The target is a DksA C4-type domain-containing protein from Pseudomonadota.

Target sequence: MTVREHEIRERQFEFDEKRRKLRDLNDLRQHIEASLDRIASGPAGSYGDNRPVEERRETLRKSLDDIDRQISETEIAMEAARSFLEESENVRDGYDRVPVAVGKGRGRGQVEHIRIVRAQRG

Starting nanobody, numbered sequentially along the chain: QVQLQESGGGLVQAGGSLRLSCAASGSISSDSIIGWYRQAPGKQREFVAISFLRVTTYAGSVKGRFTISRDNAKNTVYLQMNSLEPEDTAVYYCNVDKYPDEYWGQGTQVTVSA

Computed backbone of the complex, before any changes:
């Protein structure tokens, strides 16, 4: 296995790991939002807690701030990994896509589109 | 139905470390949200750390110093606290949240002296 192939495999692993973490972050965010909705109901059985609903909401809201920060950081890391993989694909596949005029340009007369390997989520 | 018992609190010098444990009387499912919260005298209870699947999240004031973890085989949640500061003095509470149920421990006192 070449050094290049090792690098590509490592970046694919990083991208997949970050995608999985992003899914968990989004799921956690959704659970926290659901907990905020439950706090409006004030479930009995919370230990020794007479605090106002707004106080409990503020505590959970602060956790959302860090979660949202991690979502942004993870999206940035995923974009970086995706860009490396796209550059690696371009180098590996010859990158150039040139329409070939008769008797000029590349001698084989073929056109090869650059493959893009990235998430469609934007 | 699930009872939580914190332990590991105490008095420690600034710069020191403590490890809090939270033992659960029943199984904690892997998709439960687990967390640590703290309340200093005269202050509101505040979020310290939450763990859910591959994600951990921390309050800004403790990030880099505290680490939440769990051992599902032992039904135990941990909070490793390093580089403790006097402002970390509080009662620390363990929390397990699995909709529709939420469980809290009774708390353990952590006191950090200058």
């Amino acid at each position: 296995m070449t050094v290049r192939e090792h690098e590509i495999r490592e970046r694919q692993f990083e991208f997949d790991e970050k995608r999985r973490k992003l899914r968990d972050l989004n799921d956690l965010r959704q659970h926290i939002e659901a907990s905020l909705d439950r706090i409006a109901s004030g479930p009995a059985g919370s230990y020794g807690d007479n605090r106002p609903v707004e106080e409990r909401r503020e505590t959970l809201r602060k956790s959302l701030d860090d979660i949202d920060r991690q979502i942004s950081e993870t999206e940035i890391a995923m974009e970086a990994a995706r860009s490396f993989l796209e550059e690696s694909e371009n180098v590996r596949d010859g990158y150039d896509r040139v329409p070939v005029a008769v008797g000029k340009g590349r001698g084989r007369g073929q056109v090869e589109h650059i493959r893009i390997v990235r998430a469609q989520r934007g | 139905q699930v009872q939580l018992q914190e332990s590991g609190g105490g008095l420690v010098q600034a710069g020191g470390s403590l490890r809090l444990s939270c033992a659960a009387s029943g199984s904690i499912s892997s998709d439960s949200i687990i967390g640590w919260y703290r309340q200093a005298p005269g202050k509101q209870r505040e979020f310290v750390a939450i763990s859910f699947l591959r994600v951990t999240t921390y309050a800004g004031s403790v990030k880099g110093r505290f680490t939440i973890s769990r051992d599902n085989a032992k039904n135990t949640v941990y909070l490793q606290m390093n580089s403790l500061e006097p402002e970390d003095t509080a009662v620390y509470y363990c929390n397990v949240d699995k909709y529709p149920d939420e469980y809290w421990g009774q708390g353990t006192q952590v006191t950090v002296s200058a």

All structures and outcomes here are computed rather than measured, with each effect judged by comparing the scores of predicted interfaces.

The first step is R54D, in the binder's CDR2. R54 packs against the target's R20 and D24, making a salt bridge and a backbone hydrogen bond with D24 while sitting near the like charge of R20. The mutant is inferior by the score, so the starting design remains the running best. D54 forms a salt bridge with R20, but now faces a like charge in D24 and loses the packing and the hydrogen bond. Reversing the charge only swaps partners, and the shorter side chain probably covers this patch less well.

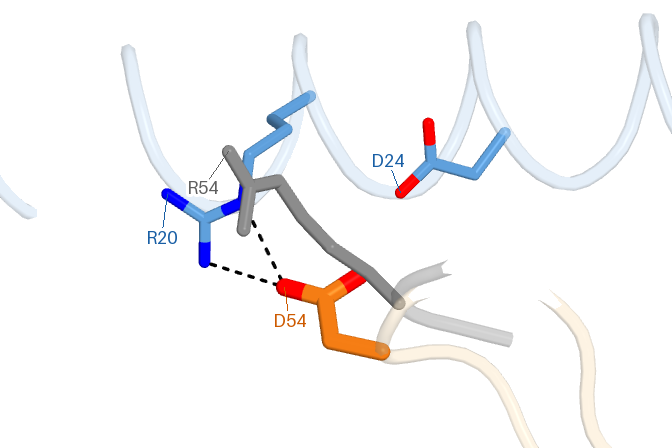
R54D beside the target's R20 and D24, with the old side chain in gray, the new one in orange and target residues in blue. Each close-up shows one of several predicted models, with close polar atoms joined by dashes; the text counts only contacts that most of the models share.

Next comes Y99K in CDR3, replacing a tyrosine that rests against the target's R38. By the score the lysine is superior, and this design becomes the running best. K99 packs on the target's H31 instead, while the binder's R54 loses its backbone hydrogen bond to D24. A slim, flexible chain may settle against this helix more easily than a ring, although the contacts give no firm explanation.

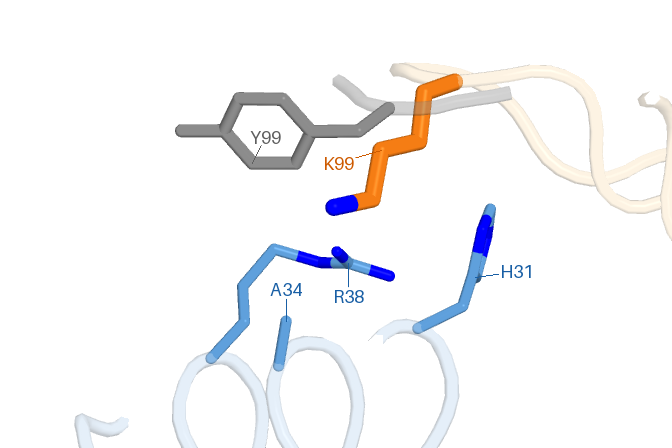
Y99K with the target's H31, A34 and R38.

P100I changes the neighboring CDR3 residue, a proline with no steady target contact. The result is far superior by the score and is carried forward. I100 itself only grazes the target's R38, but the binder's D97 gains hydrogen bonds to the target's H31, one involving backbone, and K99 adds a backbone hydrogen bond there too. Proline restricts backbone geometry, so removing it probably lets the loop adopt a shape that brings its neighbors onto the helix.

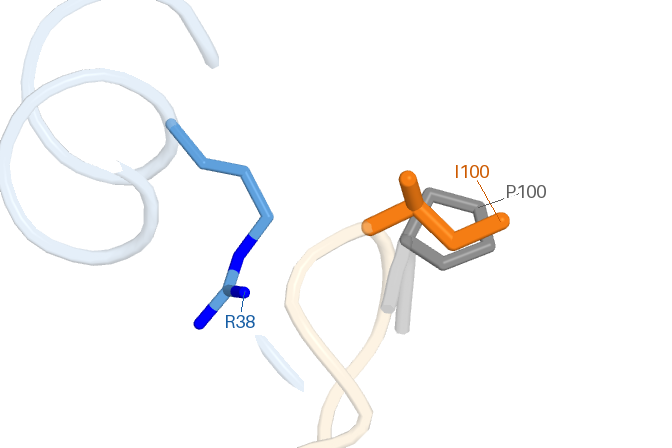
P100I near the target's R38, with the old binder laid onto the new pose.

Further along CDR3, E102H replaces a glutamate that packs on the target's R38, forms salt bridges with R38 and R56, and lies near the like charge of D49. This design proves far inferior by the score and is dropped. H102 packs on the target's Y47 but keeps neither salt bridge. The binder's D97 also loses its backbone hydrogen bond to H31, and K99 comes off A34. A mostly neutral ring is a poor partner for arginine, and losing the negative charge likely unsettles the loop.

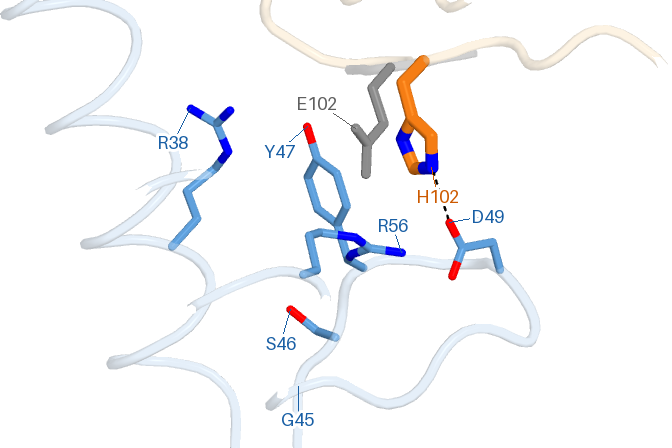
E102H among the target's R38, G45, S46, Y47, D49 and R56.

D97S tests another acid in CDR3. D97 hydrogen-bonds to the target's H31 and S35 and forms a salt bridge with R38. The score ranks the serine as far inferior, leaving the running best unchanged. S97 makes only a glancing contact with H31, and the binder's K99 loses its backbone hydrogen bond to that residue. Elsewhere, the binder's R45 leaves the target's R51, while R54 regains contacts with D24. Serine seems unable, with its shorter reach and lack of charge, to replace a carboxylate in this network.

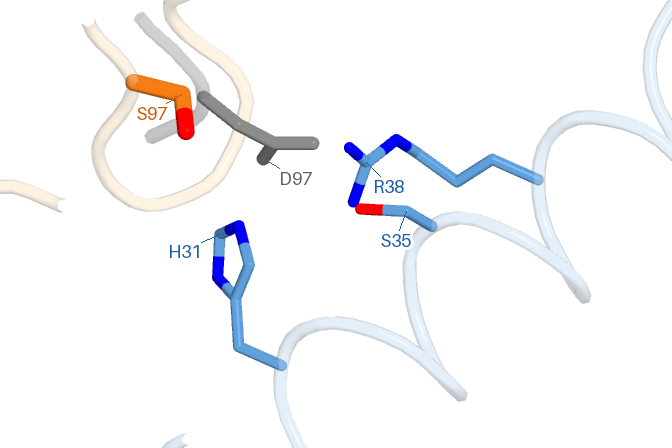
D97S with the target's H31, S35 and R38.

With E102D, the glutamate that bridges the target's R38 and R56 is shortened by one methylene group. The mutation is superior by the score and joins Y99K and P100I in the running best. D102 keeps the salt bridge to R38 and gives up the one to R56. It packs on and hydrogen-bonds to the target's S46, and its backbone pairs with the backbones of G45 and Y47. The binder's D101 now packs on G45 and Y47, and Y103 on Y47. The shorter acid appears to preserve the charge that histidine lacked while letting CDR3 lie close along this target loop.

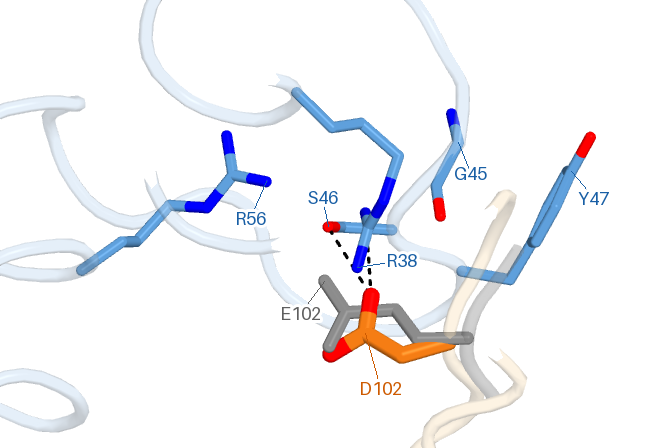
E102D with the target's R38, G45, S46, Y47 and R56.

The following step, D101L, puts a hydrophobic side chain in place of the CDR3 aspartate that packs on the target's G45 and Y47. It is far inferior by the score and is not kept. L101 leaves both residues and merely brushes R38. More distant contacts shift too: the binder's R45 and R54 stop packing on the target's R51 and R20, respectively, and its F47 picks up T59. A packing contact need not call for a greasy residue, and here the aspartate may be holding CDR3 in a suitable shape.

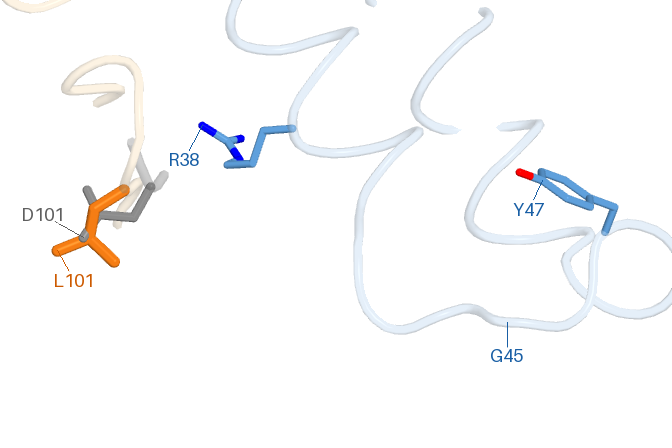
D101L near the target's R38, G45 and Y47.

Back in CDR2, T57S removes a methyl group from a threonine that hydrogen-bonds to the target's D66 and packs on D66 and I67. The serine comes out inferior by the score, so threonine stays. S57 keeps the hydrogen bond but loses the packing. In CDR3, D101 also comes away from the target's G45 and Y47, and D102 loses its backbone pairing with G45. The methyl probably helps seat the binder on this helix, adding a fit that the hydroxyl alone cannot supply.

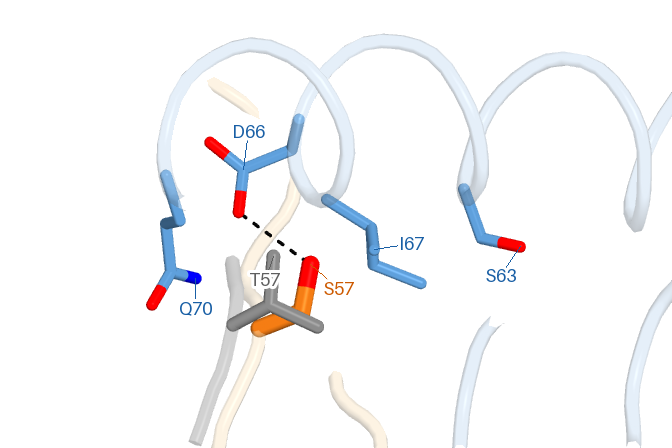
T57S with the target's S63, D66, I67 and Q70.

I100E introduces a negative charge where the binder's isoleucine lightly touches the target's R38 and G45. The score is essentially unchanged, and the running best keeps I100. E100 makes the same faint contacts, with no salt bridge to R38, and the binder's K99 stops packing on A34. That such different side chains perform alike suggests that the earlier gain came mainly from removing proline.

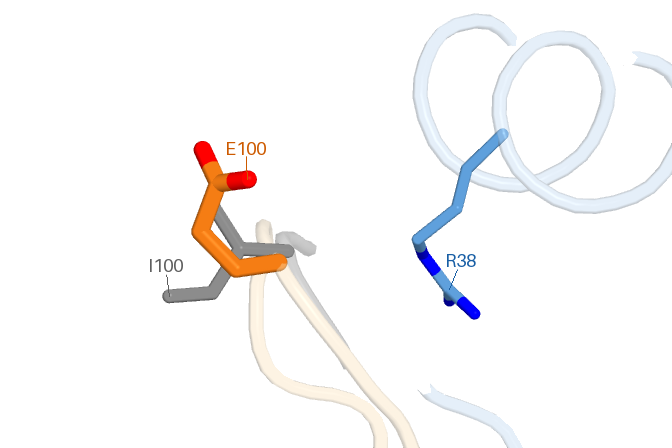
I100E near the target's R38.

D101N swaps the aspartate lying against the target's G45 and Y47 for its neutral amide. By the score this is far inferior, and it is discarded. Like the leucine, N101 has only a marginal contact with R38. The binder's D102 loses its backbone pairing with G45 and its hydrogen bond to S46, and Y58 loses its backbone hydrogen bond to D66. Since asparagine is nearly the same size as aspartate, the charge or hydrogen-bonding pattern of the carboxylate seems to matter, even though D101 shows no salt bridge to the target.

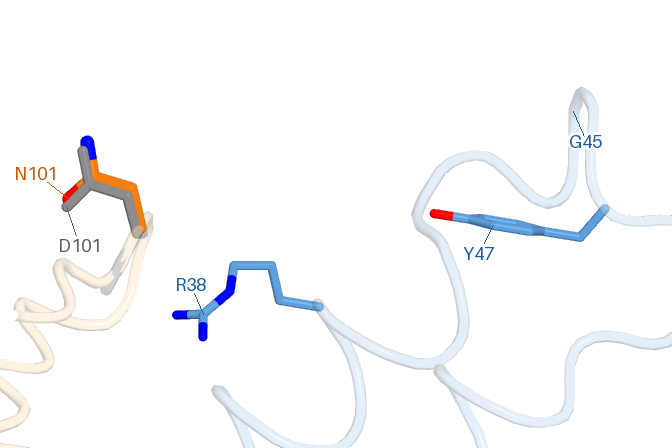
D101N near the target's R38, G45 and Y47.

L53V shortens a CDR2 leucine that packs on the target's D24. The two designs are about level by the score, and leucine is retained. V53 still packs on D24, so this contact apparently does not need the longer side chain.

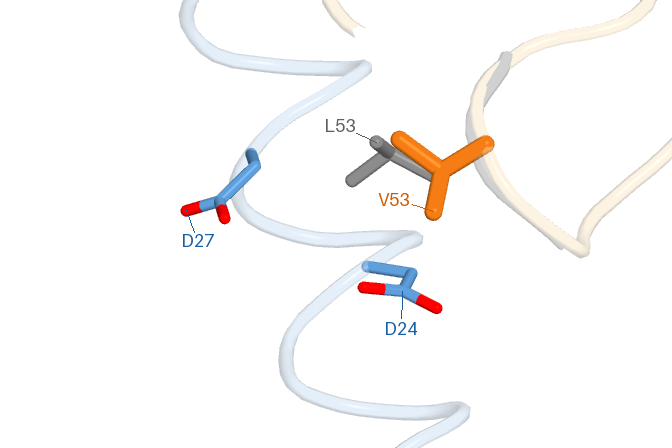
L53V beside the target's D24 and D27.

Two residues along, V55K places a long, charged side chain where the binder's valine packs on the target's D24 and L25. The mutant is far inferior by the score and is set aside. The prediction no longer places the binder with confidence, so there are no new contacts to interpret. Although the acidic D24 is nearby, one plausible reading is that this spot needs a compact, nonpolar group against L25 and cannot accommodate lysine.

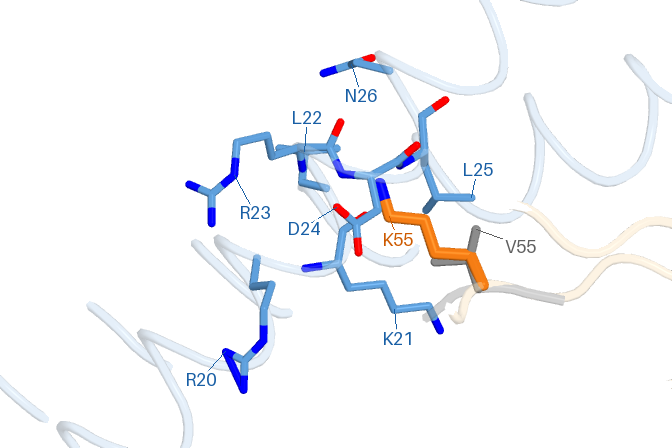
V55K with target residues R20 through N26, the variant laid onto the earlier design's pose.

Y58H changes the ring of a CDR2 residue whose contact with the target is a backbone hydrogen bond to D66. Neither design is clearly superior by the score, and Y58 stays. H58 keeps the same bond, which probably explains why the side chain makes little difference.

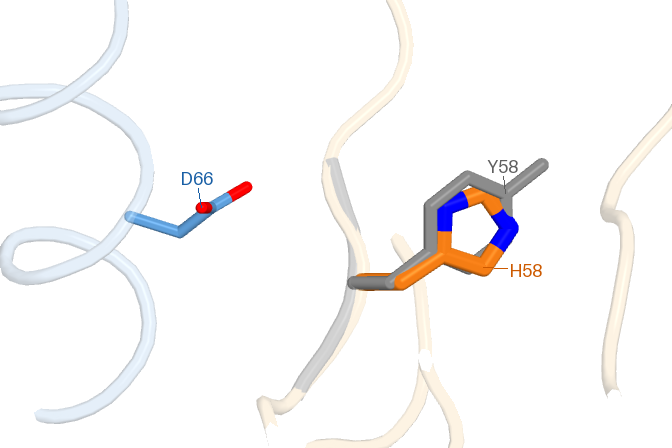
Y58H beside the target's D66.

L53T offers a small polar residue in place of the binder's leucine against the target's D24. The score shows no real change, so the running best stands. T53 hydrogen-bonds to D24 instead of packing on it. The new bond may simply offset the lost packing and the cost of taking two polar groups away from water.

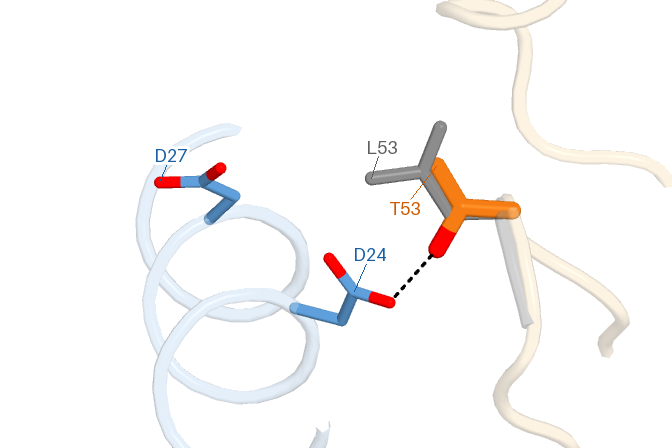
L53T beside the target's D24 and D27.

In CDR3, I100V trims the isoleucine that skims the target's R38 and G45. Valine is on a par by the score and is not adopted. V100 grazes the same two residues, along with A44. As with glutamate, the result fits a position whose backbone freedom counts for more than its side chain.

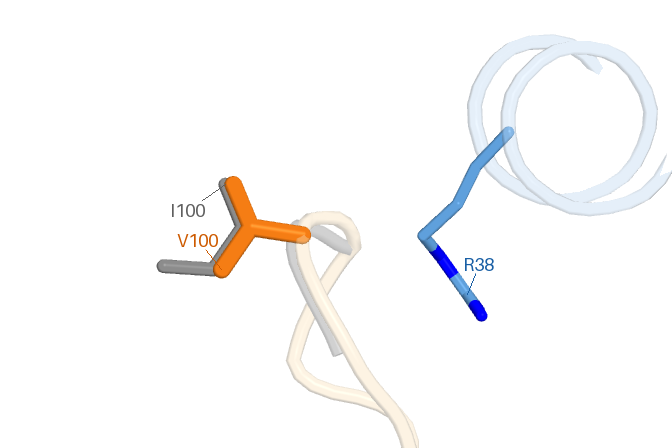
I100V near the target's R38.

L53K brings a positive charge to the CDR2 position where leucine packs on the target's D24. It scores about the same as the running best, which keeps its leucine. K53 still packs on D24 and adds a salt bridge with the target's D27. Three different replacements have now made little difference, suggesting an exposed site where water competes for any polar contact. An extra salt bridge does not guarantee stronger predicted binding.

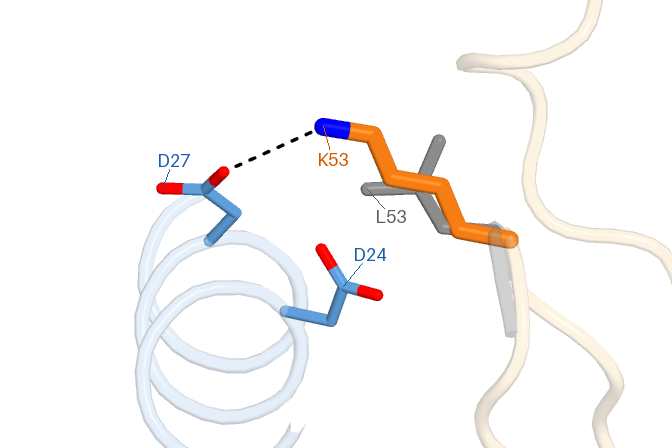
L53K beside the target's D24 and D27.

D101G removes the side chain of the CDR3 aspartate that packs on the target's G45 and Y47. Glycine is inferior by the score, though less so than leucine or asparagine, and D101 remains. G101 only just reaches R38. The binder's D102 loses its salt bridge to R38 and its backbone pairing with G45, and K99 leaves A34. All three replacements lose the packing on the target loop, supporting a role for aspartate in organizing CDR3. The contacts do not explain why glycine costs less.

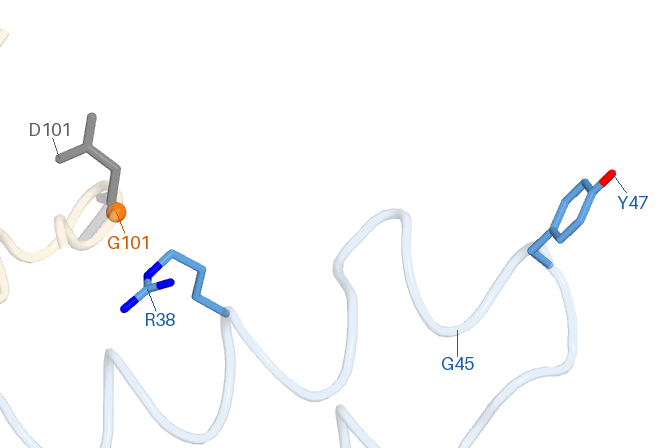
D101G near the target's R38, G45 and Y47.

F52L exchanges the CDR2 phenylalanine that packs on the target's D27 and L28 for a smaller hydrophobic residue. The score marks it as far inferior, and the running best holds. L52 touches the same two residues, but the surrounding interface rearranges. The binder's I50 loses its packing on L28, and its R45 and Y58 lose backbone hydrogen bonds to T59 and D66, respectively. New contacts, from the binder's F47 to T59, V55 to L28 and D102 to R56, do not compensate. The broad, flat ring probably sets how the binder sits on this helix.

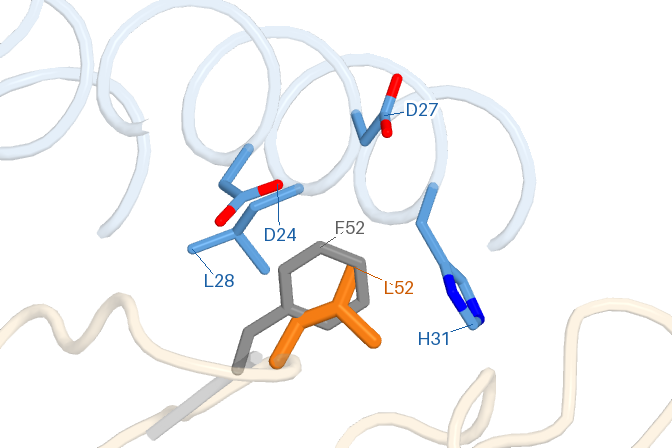
F52L with the target's D24, D27, L28 and H31.

The overall best design carries Y99K, P100I and E102D, all in CDR3. It is far superior to the starting design by the score, and its interface is predicted with confidence.

Final sequence: QVQLQESGGGLVQAGGSLRLSCAASGSISSDSIIGWYRQAPGKQREFVAISFLRVTTYAGSVKGRFTISRDNAKNTVYLQMNSLEPEDTAVYYCNVDKKIDDYWGQGTQVTVSA

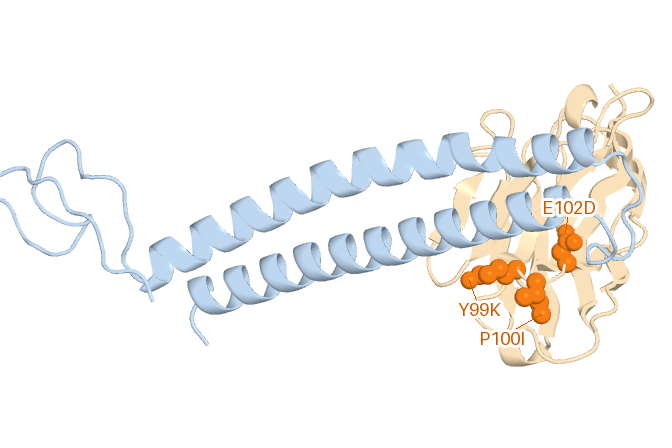
The final complex, with the target in pale blue, the binder in pale orange and the side chains that differ from the start as orange spheres.

Against this target, the predictions favor an acidic CDR3 that joins the helix bearing H31, S35 and R38 to the loop from G45 to Y47. They favor aspartate at binder position 97 for the polar network on the helix, at 101 for packing on the loop, and at 102 for pairing with R38 while lying along the loop's backbone. Lysine is preferred to tyrosine at 99, and isoleucine, valine and glutamate all serve at 100.

In CDR2, the predictions favor an aromatic ring at 52 against the target's D27 and L28, a compact nonpolar residue at 55 against D24 and L25, and threonine at 57, with both hydroxyl and methyl, against D66 and I67. Arginine is preferred to aspartate at 54. Position 53 tolerates varied chemistry, and 58 accepts histidine as well as tyrosine. The changes to avoid are proline at 100, neutral replacements for the acids at 97, 101 and 102, lysine at 55, and smaller side chains at 52 or 57.